# Editing a minibinder against CusF

Target, the copper and silver efflux protein CusF from Gammaproteobacteria: MVKTSSLAAWGLGLWLAAGTVWAGDAGQALSEGEIRRIDADSQRITLRHGPIENLGMAPMTMRFTLVDGASLEGLAVGDLVRFRAEQRDGAYVVSELQRAD

Starting binder, 82 residues: SDDDEEDIRMVLDFVNNLIQNGGQPSSREFFRRVYQFVRQQNVSPRTIRRLRKAFQSSLQRHGSKIDEDTLKRFVRYLYSLQ

The two are predicted to dock like this:
Amino acid sequence: MVKTSSLAAWGLGLWLAAGTVWAGDAGQALSEGEIRRIDADSQRITLRHGPIENLGMAPMTMRFTLVDGASLEGLAVGDLVRFRAEQRDGAYVVSELQRAD
Amino acid sequence: SDDDEEDIRMVLDFVNNLIQNGGQPSSREFFRRVYQFVRQQNVSPRTIRRLRKAFQSSLQRHGSKIDEDTLKRFVRYLYSLQ
């Protein structure tokens, strides 16, 4: 039985080279982080995040403002998340945010 | 306060990022980037004043251009504020 899909049951060598390579999964992968603080009144979140490639940022902890309908619903301090960060008008914002289970 | 400690840690992380990845900016450009980041993060006015004081002290000792020793002293000063 195959975990991620039954479709990957054959052709092991080729799938390892092609299927695990960046092209199938990432495109522009979401960044990852841990929620350190939630400020619901201002719609801000403090993330201890890994690399953010589209911003050229190494791992650090910083605040983001939620935009574009990104929601704090169901999220709590300590949760691991995947997110998309951008810089708009001199501010760091998160436009996509989801728990990383 | 706990908010001040978080602000200081955040600024230290950004400074370390600049030192490792920043391409050796001039003193003026380095501190401009740090102040821009601090403003974008809504760091408390108290923490901004402490950072400004540290910055001015570092520049008084070594003039207008930043060098490695000035960066080390600035980083050590920021660590002493936590």

The site centred on a CusF strand running from Met60 to Arg63, with Arg37, Arg44 and Tyr92 nearby. On the binder's first helix, Asp3 and Asp7 formed salt bridges with target Arg37 and Arg63, while Met10 lay against target Met62. The second helix contributed Phe37, Gln40 and Gln41.

Nothing was measured in a lab: structures and outcomes alike are computed predictions. Each mutant was built on the best design so far, called the baseline, and compared with it. All edits refer to the binder.

## The end of helix 2 and the middle of helix 1

Q40V replaced a helix 2 glutamine that rested on target Gly90 and hydrogen bonded to its backbone. The predicted outcome was a loss of binding, and no reliable pose emerged. Valine is short, branched and without a polar tip, so it probably could not satisfy that stretch of backbone.

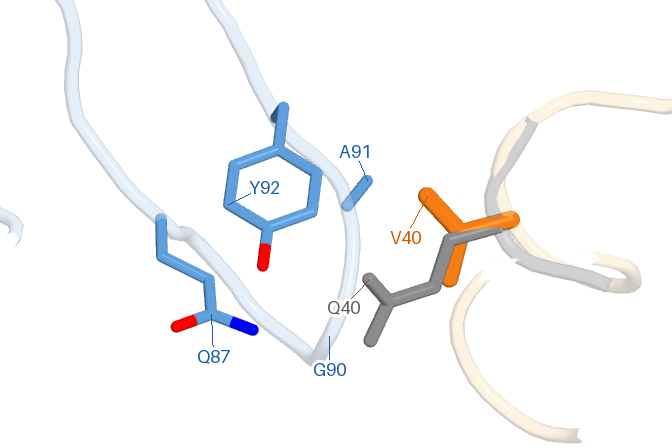
Q40V beside target Gly90, Ala91 and Tyr92, with the old side chain gray, the new one orange and target residues blue. Each close-up shows one of several predicted models, with close polar atoms joined by dashes; only those that persist from model to model count as bonds in the text.

Q41E changed the next residue, which lay against target Met62 and Arg63 and made hydrogen bonds with Arg63, including to its backbone. Carrying it, the binder was predicted to attach less firmly, and the model found no convincing placement. An acid near arginine looks attractive, but glutamate lacks the amide NH2 that can donate to a backbone carbonyl, which may have mattered more.

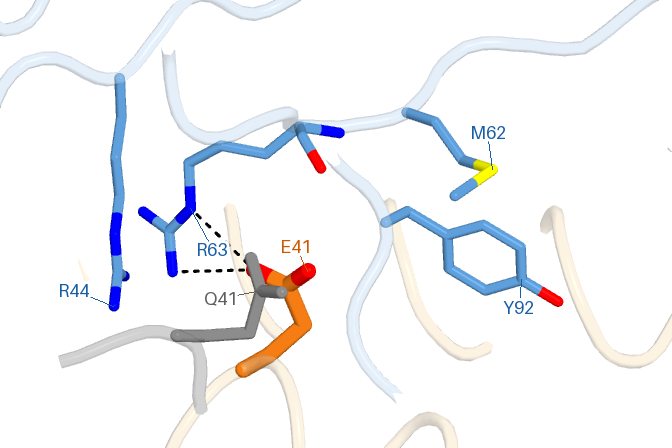
Q41E with target Arg44, Met62, Arg63 and Tyr92.

F14M swapped out a helix 1 phenylalanine that only grazed target Met60. With it included, the binder was expected to underperform the baseline, and its pose was uncertain. So faint a contact does not explain the loss, though the ring may have helped brace the binder's own helices.

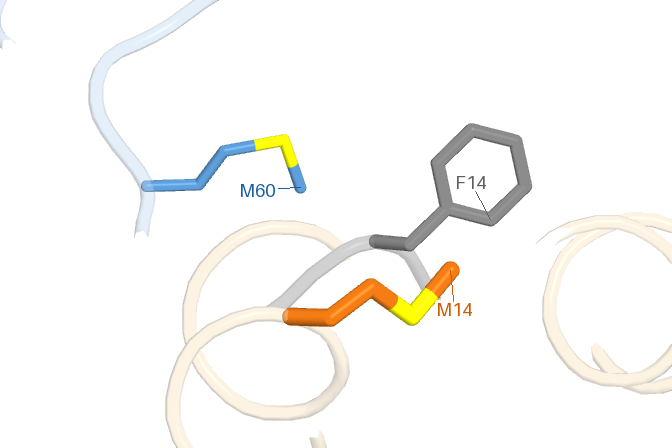
F14M next to target Met60.

M10I/Q40E altered both helices: Met10 had touched target Met62, and Gln40 had held target Gly90. With the pair in place, the binder was predicted to bind far better, and it became the baseline. Ile10 spanned target Thr61, Met62 and Arg63. Glu40 lay against target Ala91 and Tyr92, hydrogen bonded to the Tyr92 backbone, and used its own backbone to bond with target Arg44.

Binder Glu6 also gained a salt bridge to target Arg63 and binder Asp13 a hydrogen bond to the backbone of target Thr61, while binder Phe37 lost touch with target Met60. The helices seem to have seated better along the strand, but neither edit was tried alone, so the credit is shared.

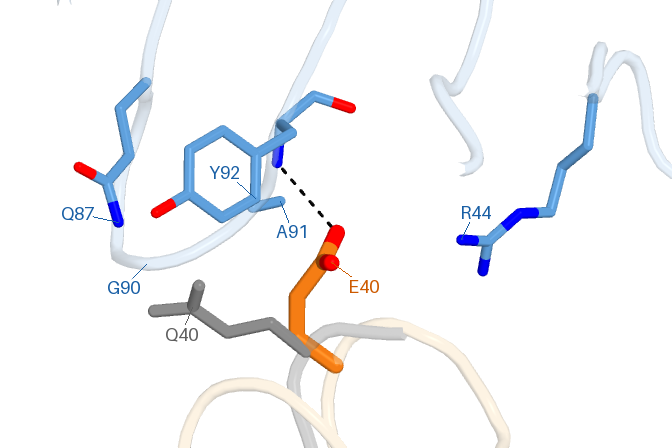
Q40E among target Arg44, Gly90, Ala91 and Tyr92.

F37Y/N42M changed the helix 2 ring lying on target Met62 and Tyr92, plus a loop asparagine that brushed target Arg44 and Arg63. The predicted result was a large loss of binding, with no dependable pose. Tyrosine's hydroxyl may have been unwelcome in a greasy contact, although Met42 could also have been responsible.

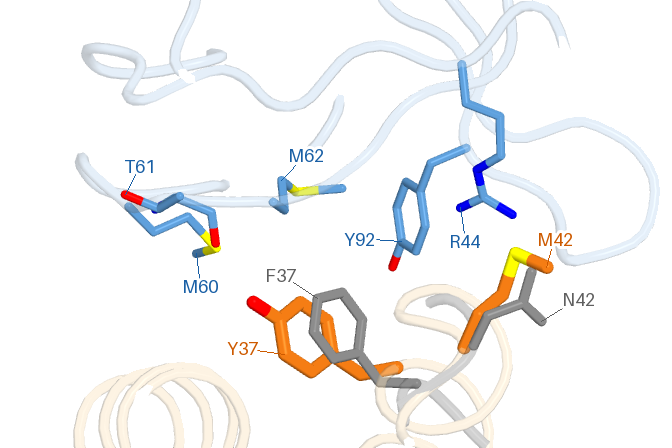
F37Y/N42M laid onto the earlier design's pose, near target Arg44, Met62 and Tyr92.

D13Q replaced a helix 1 aspartate that touched target Met60 and hydrogen bonded to the backbone of target Thr61. This mutant was modelled as attaching less firmly. Gln13 kept both contacts, but the pose shifted and binder Ile10 came away from target Thr61. Perhaps the longer side chain could keep its bond only by displacing the helix.

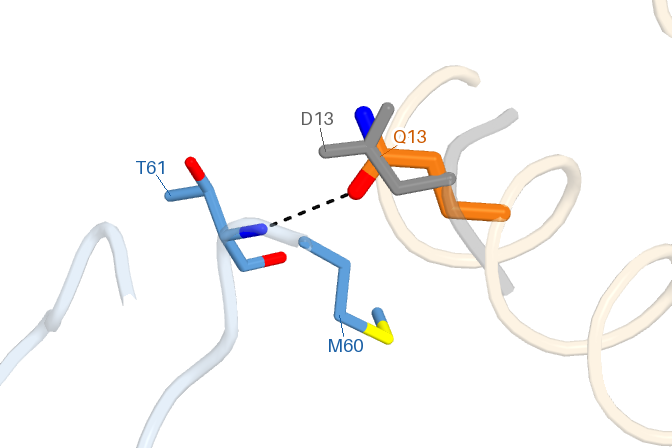
D13Q with target Met60 and Thr61.

F37H/Q41M removed the ring on target Met62 and Tyr92 along with the glutamine bonded to target Arg63. The binder was expected to fall far short of the baseline, and it could not be placed with confidence. Histidine is smaller and more polar than phenylalanine, and methionine lacks the amide, so either edit could have done the damage.

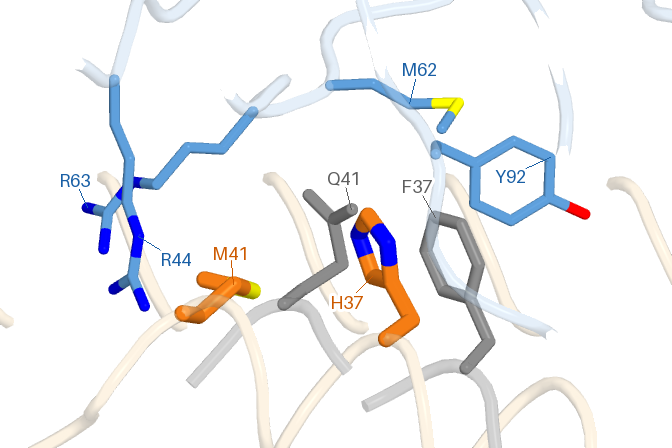
F37H/Q41M with target Arg44, Met62, Arg63 and Tyr92.

## Along helix 1 and away from the site

D3R reversed the charge of an aspartate near the N terminus that paired with target Arg37. The binder was predicted to bind better, and this mutant became the baseline. Arg3 lay against target Arg63 despite their like charges. Binder Glu6 now packed against target Arg37, and binder Asn21 bonded to the backbone of target Gly56. Arginines can stack, and nearby acids may have softened the repulsion, but the benefit could equally have come from those other contacts.

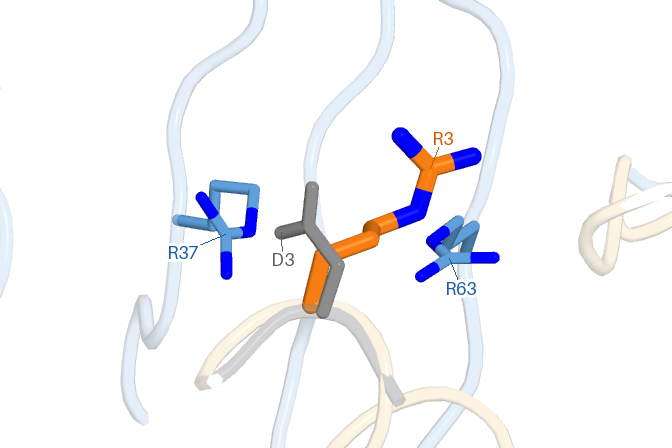
D3R with target Arg37 and Arg63.

I10H replaced the isoleucine spanning target Thr61, Met62 and Arg63. The computed outcome was a large loss of binding, and no trustworthy pose remained. A flat, polar imidazole was probably a poor fit where methionine and isoleucine had supplied nonpolar surface.

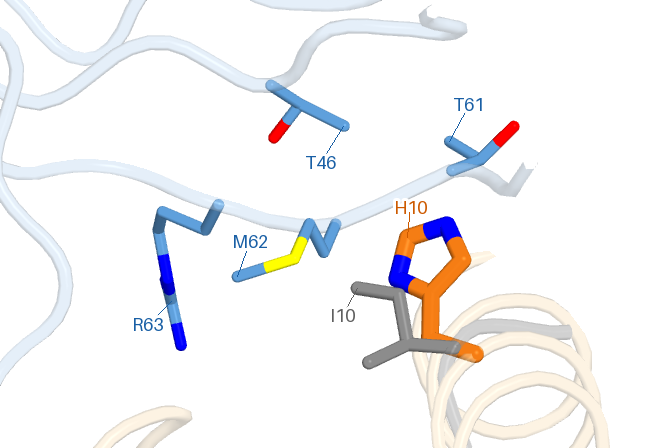
I10H near target Thr46, Thr61, Met62 and Arg63.

N16L/T70G changed residues in helices 1 and 4, neither in steady contact with CusF. Carrying both, the binder was predicted to attach more firmly, and they were kept. The new residues also stayed clear of the target. Binder Gln41 regained its contact with target Met62, while binder Asn21 lost its bond to target Gly56. The contacts do not really explain the gain, which may have come through the binder's fold.

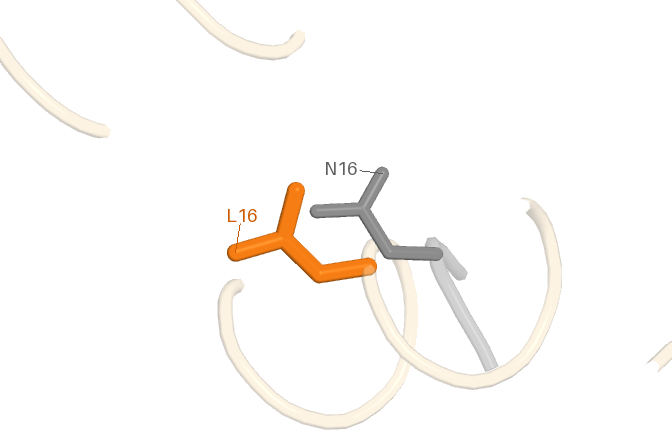
N16L, with the old binder laid onto the new pose and no target residue close enough to draw.

## The contacts around target Met62 and Gly56

Q41T shortened the glutamine that touched target Met62 and hydrogen bonded with target Arg63. With threonine there, the binder was expected to underperform the baseline badly, and its placement became unreliable. Taken with Q41E, this suggested that polarity alone was insufficient: the position seemed to need both glutamine's reach and its amide.

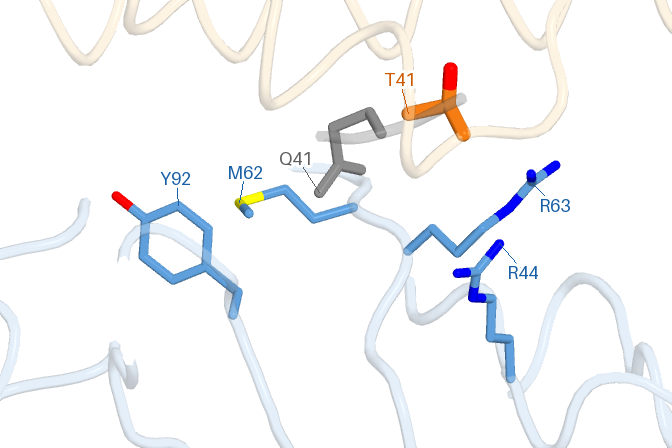
Q41T with target Arg44, Met62, Arg63 and Tyr92.

N21K/L59M/Q60R changed one helix 1 residue and two loop residues, none of which then had a steady target contact. The binder was predicted to bind better, and all three edits were carried forward. Lys21 hydrogen bonded to the backbone of target Gly56, while binder Met59 and Arg60 stayed off the interface. Lysine's long reach to a loop carbonyl is an appealing explanation, but no mutant isolated it.

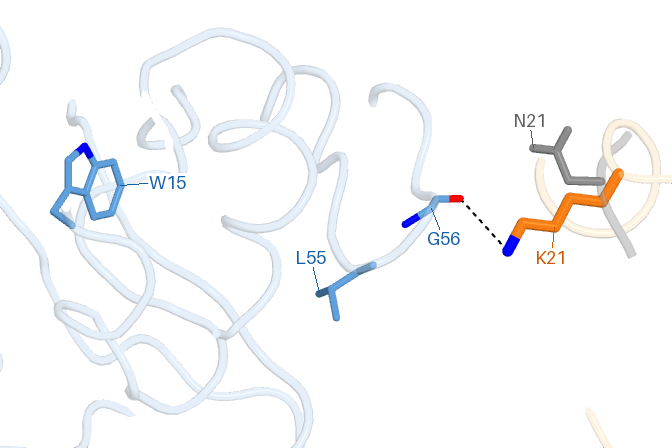
N21K near target Trp15, Leu55 and Gly56.

F37I removed the aromatic ring resting on target Met62 and Tyr92. The predicted outcome was a large loss of binding. Ile37 reached only Tyr92, binder Ile10 lost target Met62, and binder Phe14 lost target Met60. A new salt bridge from binder Glu40 to target Arg44 did not compensate. Phenylalanine's broad face probably held this nonpolar cluster together in a way isoleucine could not.

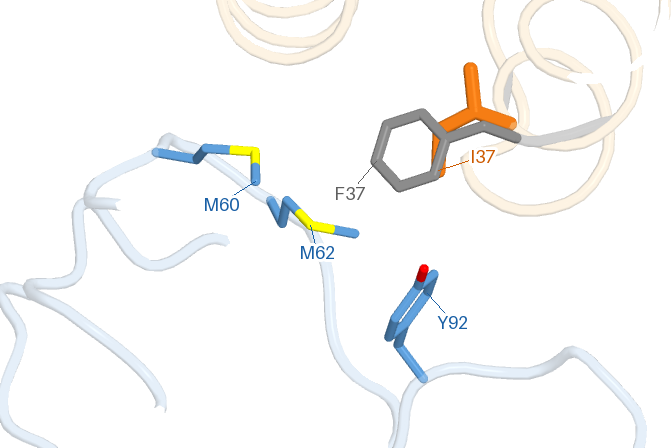
F37I with target Met60, Met62 and Tyr92.

R9M/I10L/N42T changed Arg9, which lay on target Thr61, Ile10, which spanned target Thr61 to Arg63, and Asn42, which skimmed target Arg44 and Arg63. This mutant was modelled as attaching much less firmly. Met9 and Leu10 kept the same partners, and target Arg44 gained a hydrogen bond from Thr42 and a salt bridge from binder Glu40. However, binder Phe14 and Gln41 lost target Met60 and Met62, respectively. Packing on the methionines may have been worth more than the added polar bonds, though no single edit can be blamed.

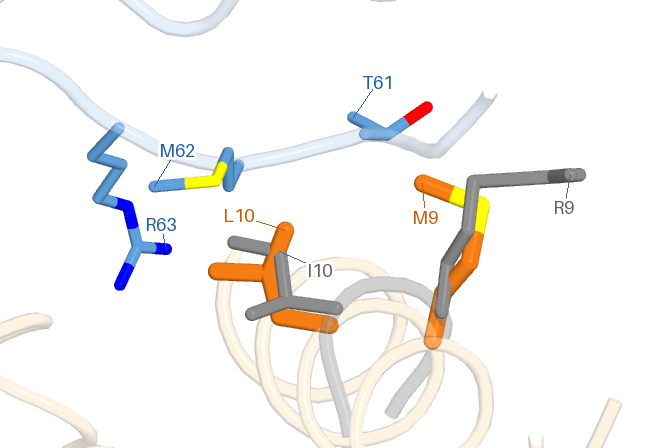
R9M and I10L along target Thr61, Met62 and Arg63.

## The two ends of helix 1

E6D/R9L/D13Q changed three residues on one helical face. Glu6 had bridged target Arg37 and Arg63 and hydrogen bonded to target Thr46, Arg9 had touched target Thr61, and Asp13 had engaged target Met60 and Thr61. The binder was expected to fall well below the baseline. Asp6 kept only the Arg37 salt bridge, Leu9 hardly reached Thr61, and Gln13 retained its contacts.

The pose shifted, loosening binder Arg3, Ile10 and Phe14 from their partners. Aspartate was probably too short to serve both arginines, but D13Q had already been unfavorable alone.

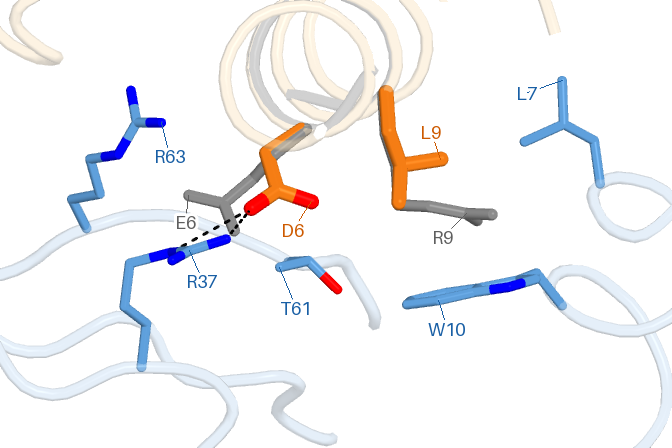
E6D and R9L near target Arg37, Thr61 and Arg63, with the old binder laid onto the new pose.

E6K reversed the charge of that same glutamate between target Arg37, Thr46 and Arg63. The binder was predicted to bind far worse. Lys6 found no steady partner, the pose moved, and binder Arg3 and Asp7 both lost target Arg63. Binder Phe14 picked up target Tyr92 and binder Asn17 picked up target Met57 and Ala58, without offsetting the loss. The arginines most likely repelled this end of the helix.

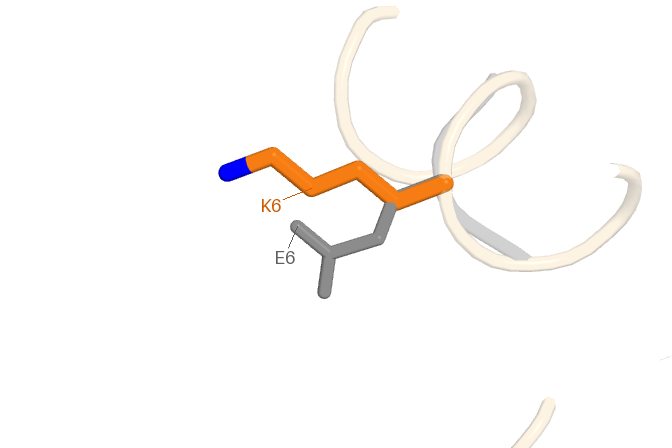
E6K, with the old binder laid onto the new pose and no target residue near enough to show.

N17F put a large ring in place of an asparagine touching target Met60. The computed outcome was a loss of binding. Phe17 covered target Met57, Ala58 and Met60, but binder Phe14 lost Met60 and binder Lys21 lost its bond to target Gly56. The extra bulk seems to have crowded out its neighbours' contacts.

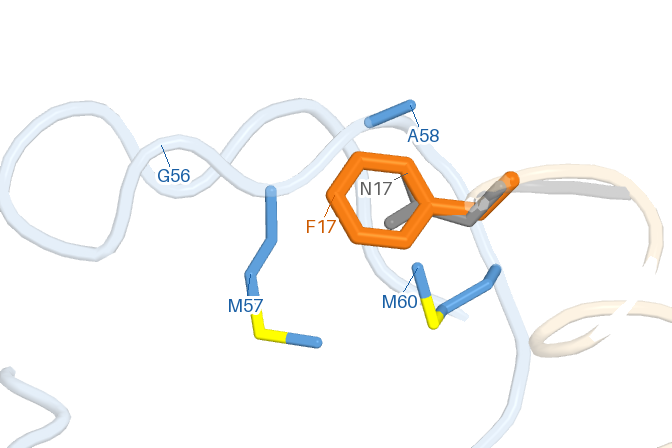
N17F against target Gly56, Met57, Ala58 and Met60.

D2M/E6A removed two acids: Asp2, which only brushed target Arg37, and Glu6, with its salt bridges and its bond to target Thr46. Carrying both, the binder was predicted to attach less firmly. Met2 had no stable contact, and Ala6 scarcely reached target Arg63. Binder Arg3 came off Arg63 too, and binder Arg9 and Ile10 left target Thr61. Losing Glu6 is the likelier cause, given the other mutants there, although D2M was not tested separately.

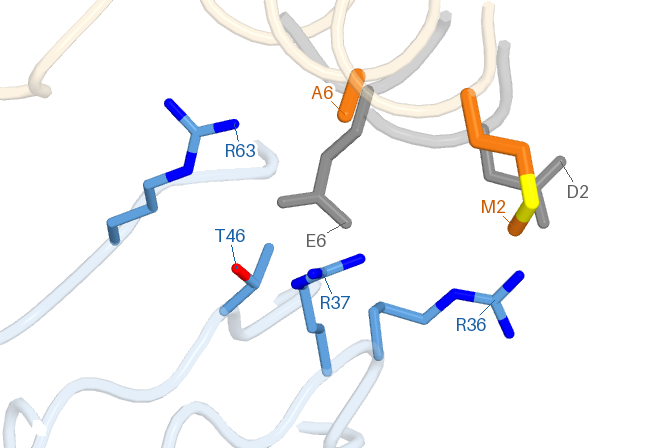
D2M/E6A near target Arg36, Arg37, Thr46 and Arg63.

## What the CusF surface wants

The best design overall carried D3R, M10I, N16L, N21K, Q40E, L59M, Q60R and T70G. It had a confidently modelled interface and was predicted to bind far better than the starting design.

Its sequence: SDRDEEDIRIVLDFVLNLIQKGGQPSSREFFRRVYQFVREQNVSPRTIRRLRKAFQSSMRRHGSKIDEDGLKRFVRYLYSLQ

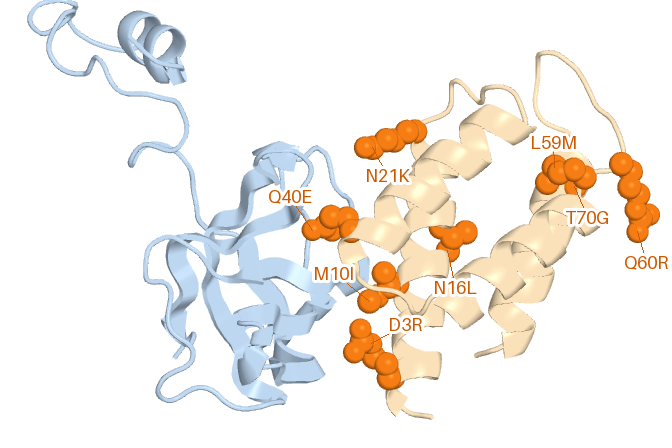
The final complex, with the target pale blue, the binder pale orange and side chains that differ from the start shown as orange spheres.

The predictions favor a close nonpolar fit over target Met60, Met62 and Tyr92, supplied by binder Ile10, Phe14 and Phe37. Around it, they favor polar side chains sized to reach the target's backbone: a short aspartate at binder position 13, glutamine at 41 and a long polar residue at 40, where the best design had glutamate. Lys21 added a similar bond at the edge, though its separate value is unknown.

Against target Arg37 and Arg63, the predictions favor a full-length glutamate at binder position 6, supported by Asp7. Charge matching was not a universal rule, since arginine was preferred to aspartate at position 3.

The changes to avoid, by these predictions, are a positive or shortened side chain at binder position 6, histidine at 10, a longer residue at 13, loss of the ring at 14 or 37, a bulky ring at 17, valine at 40 and loss of the amide at 41. New contacts at the rim did not pay off when packing on the target's methionines was lost along the way.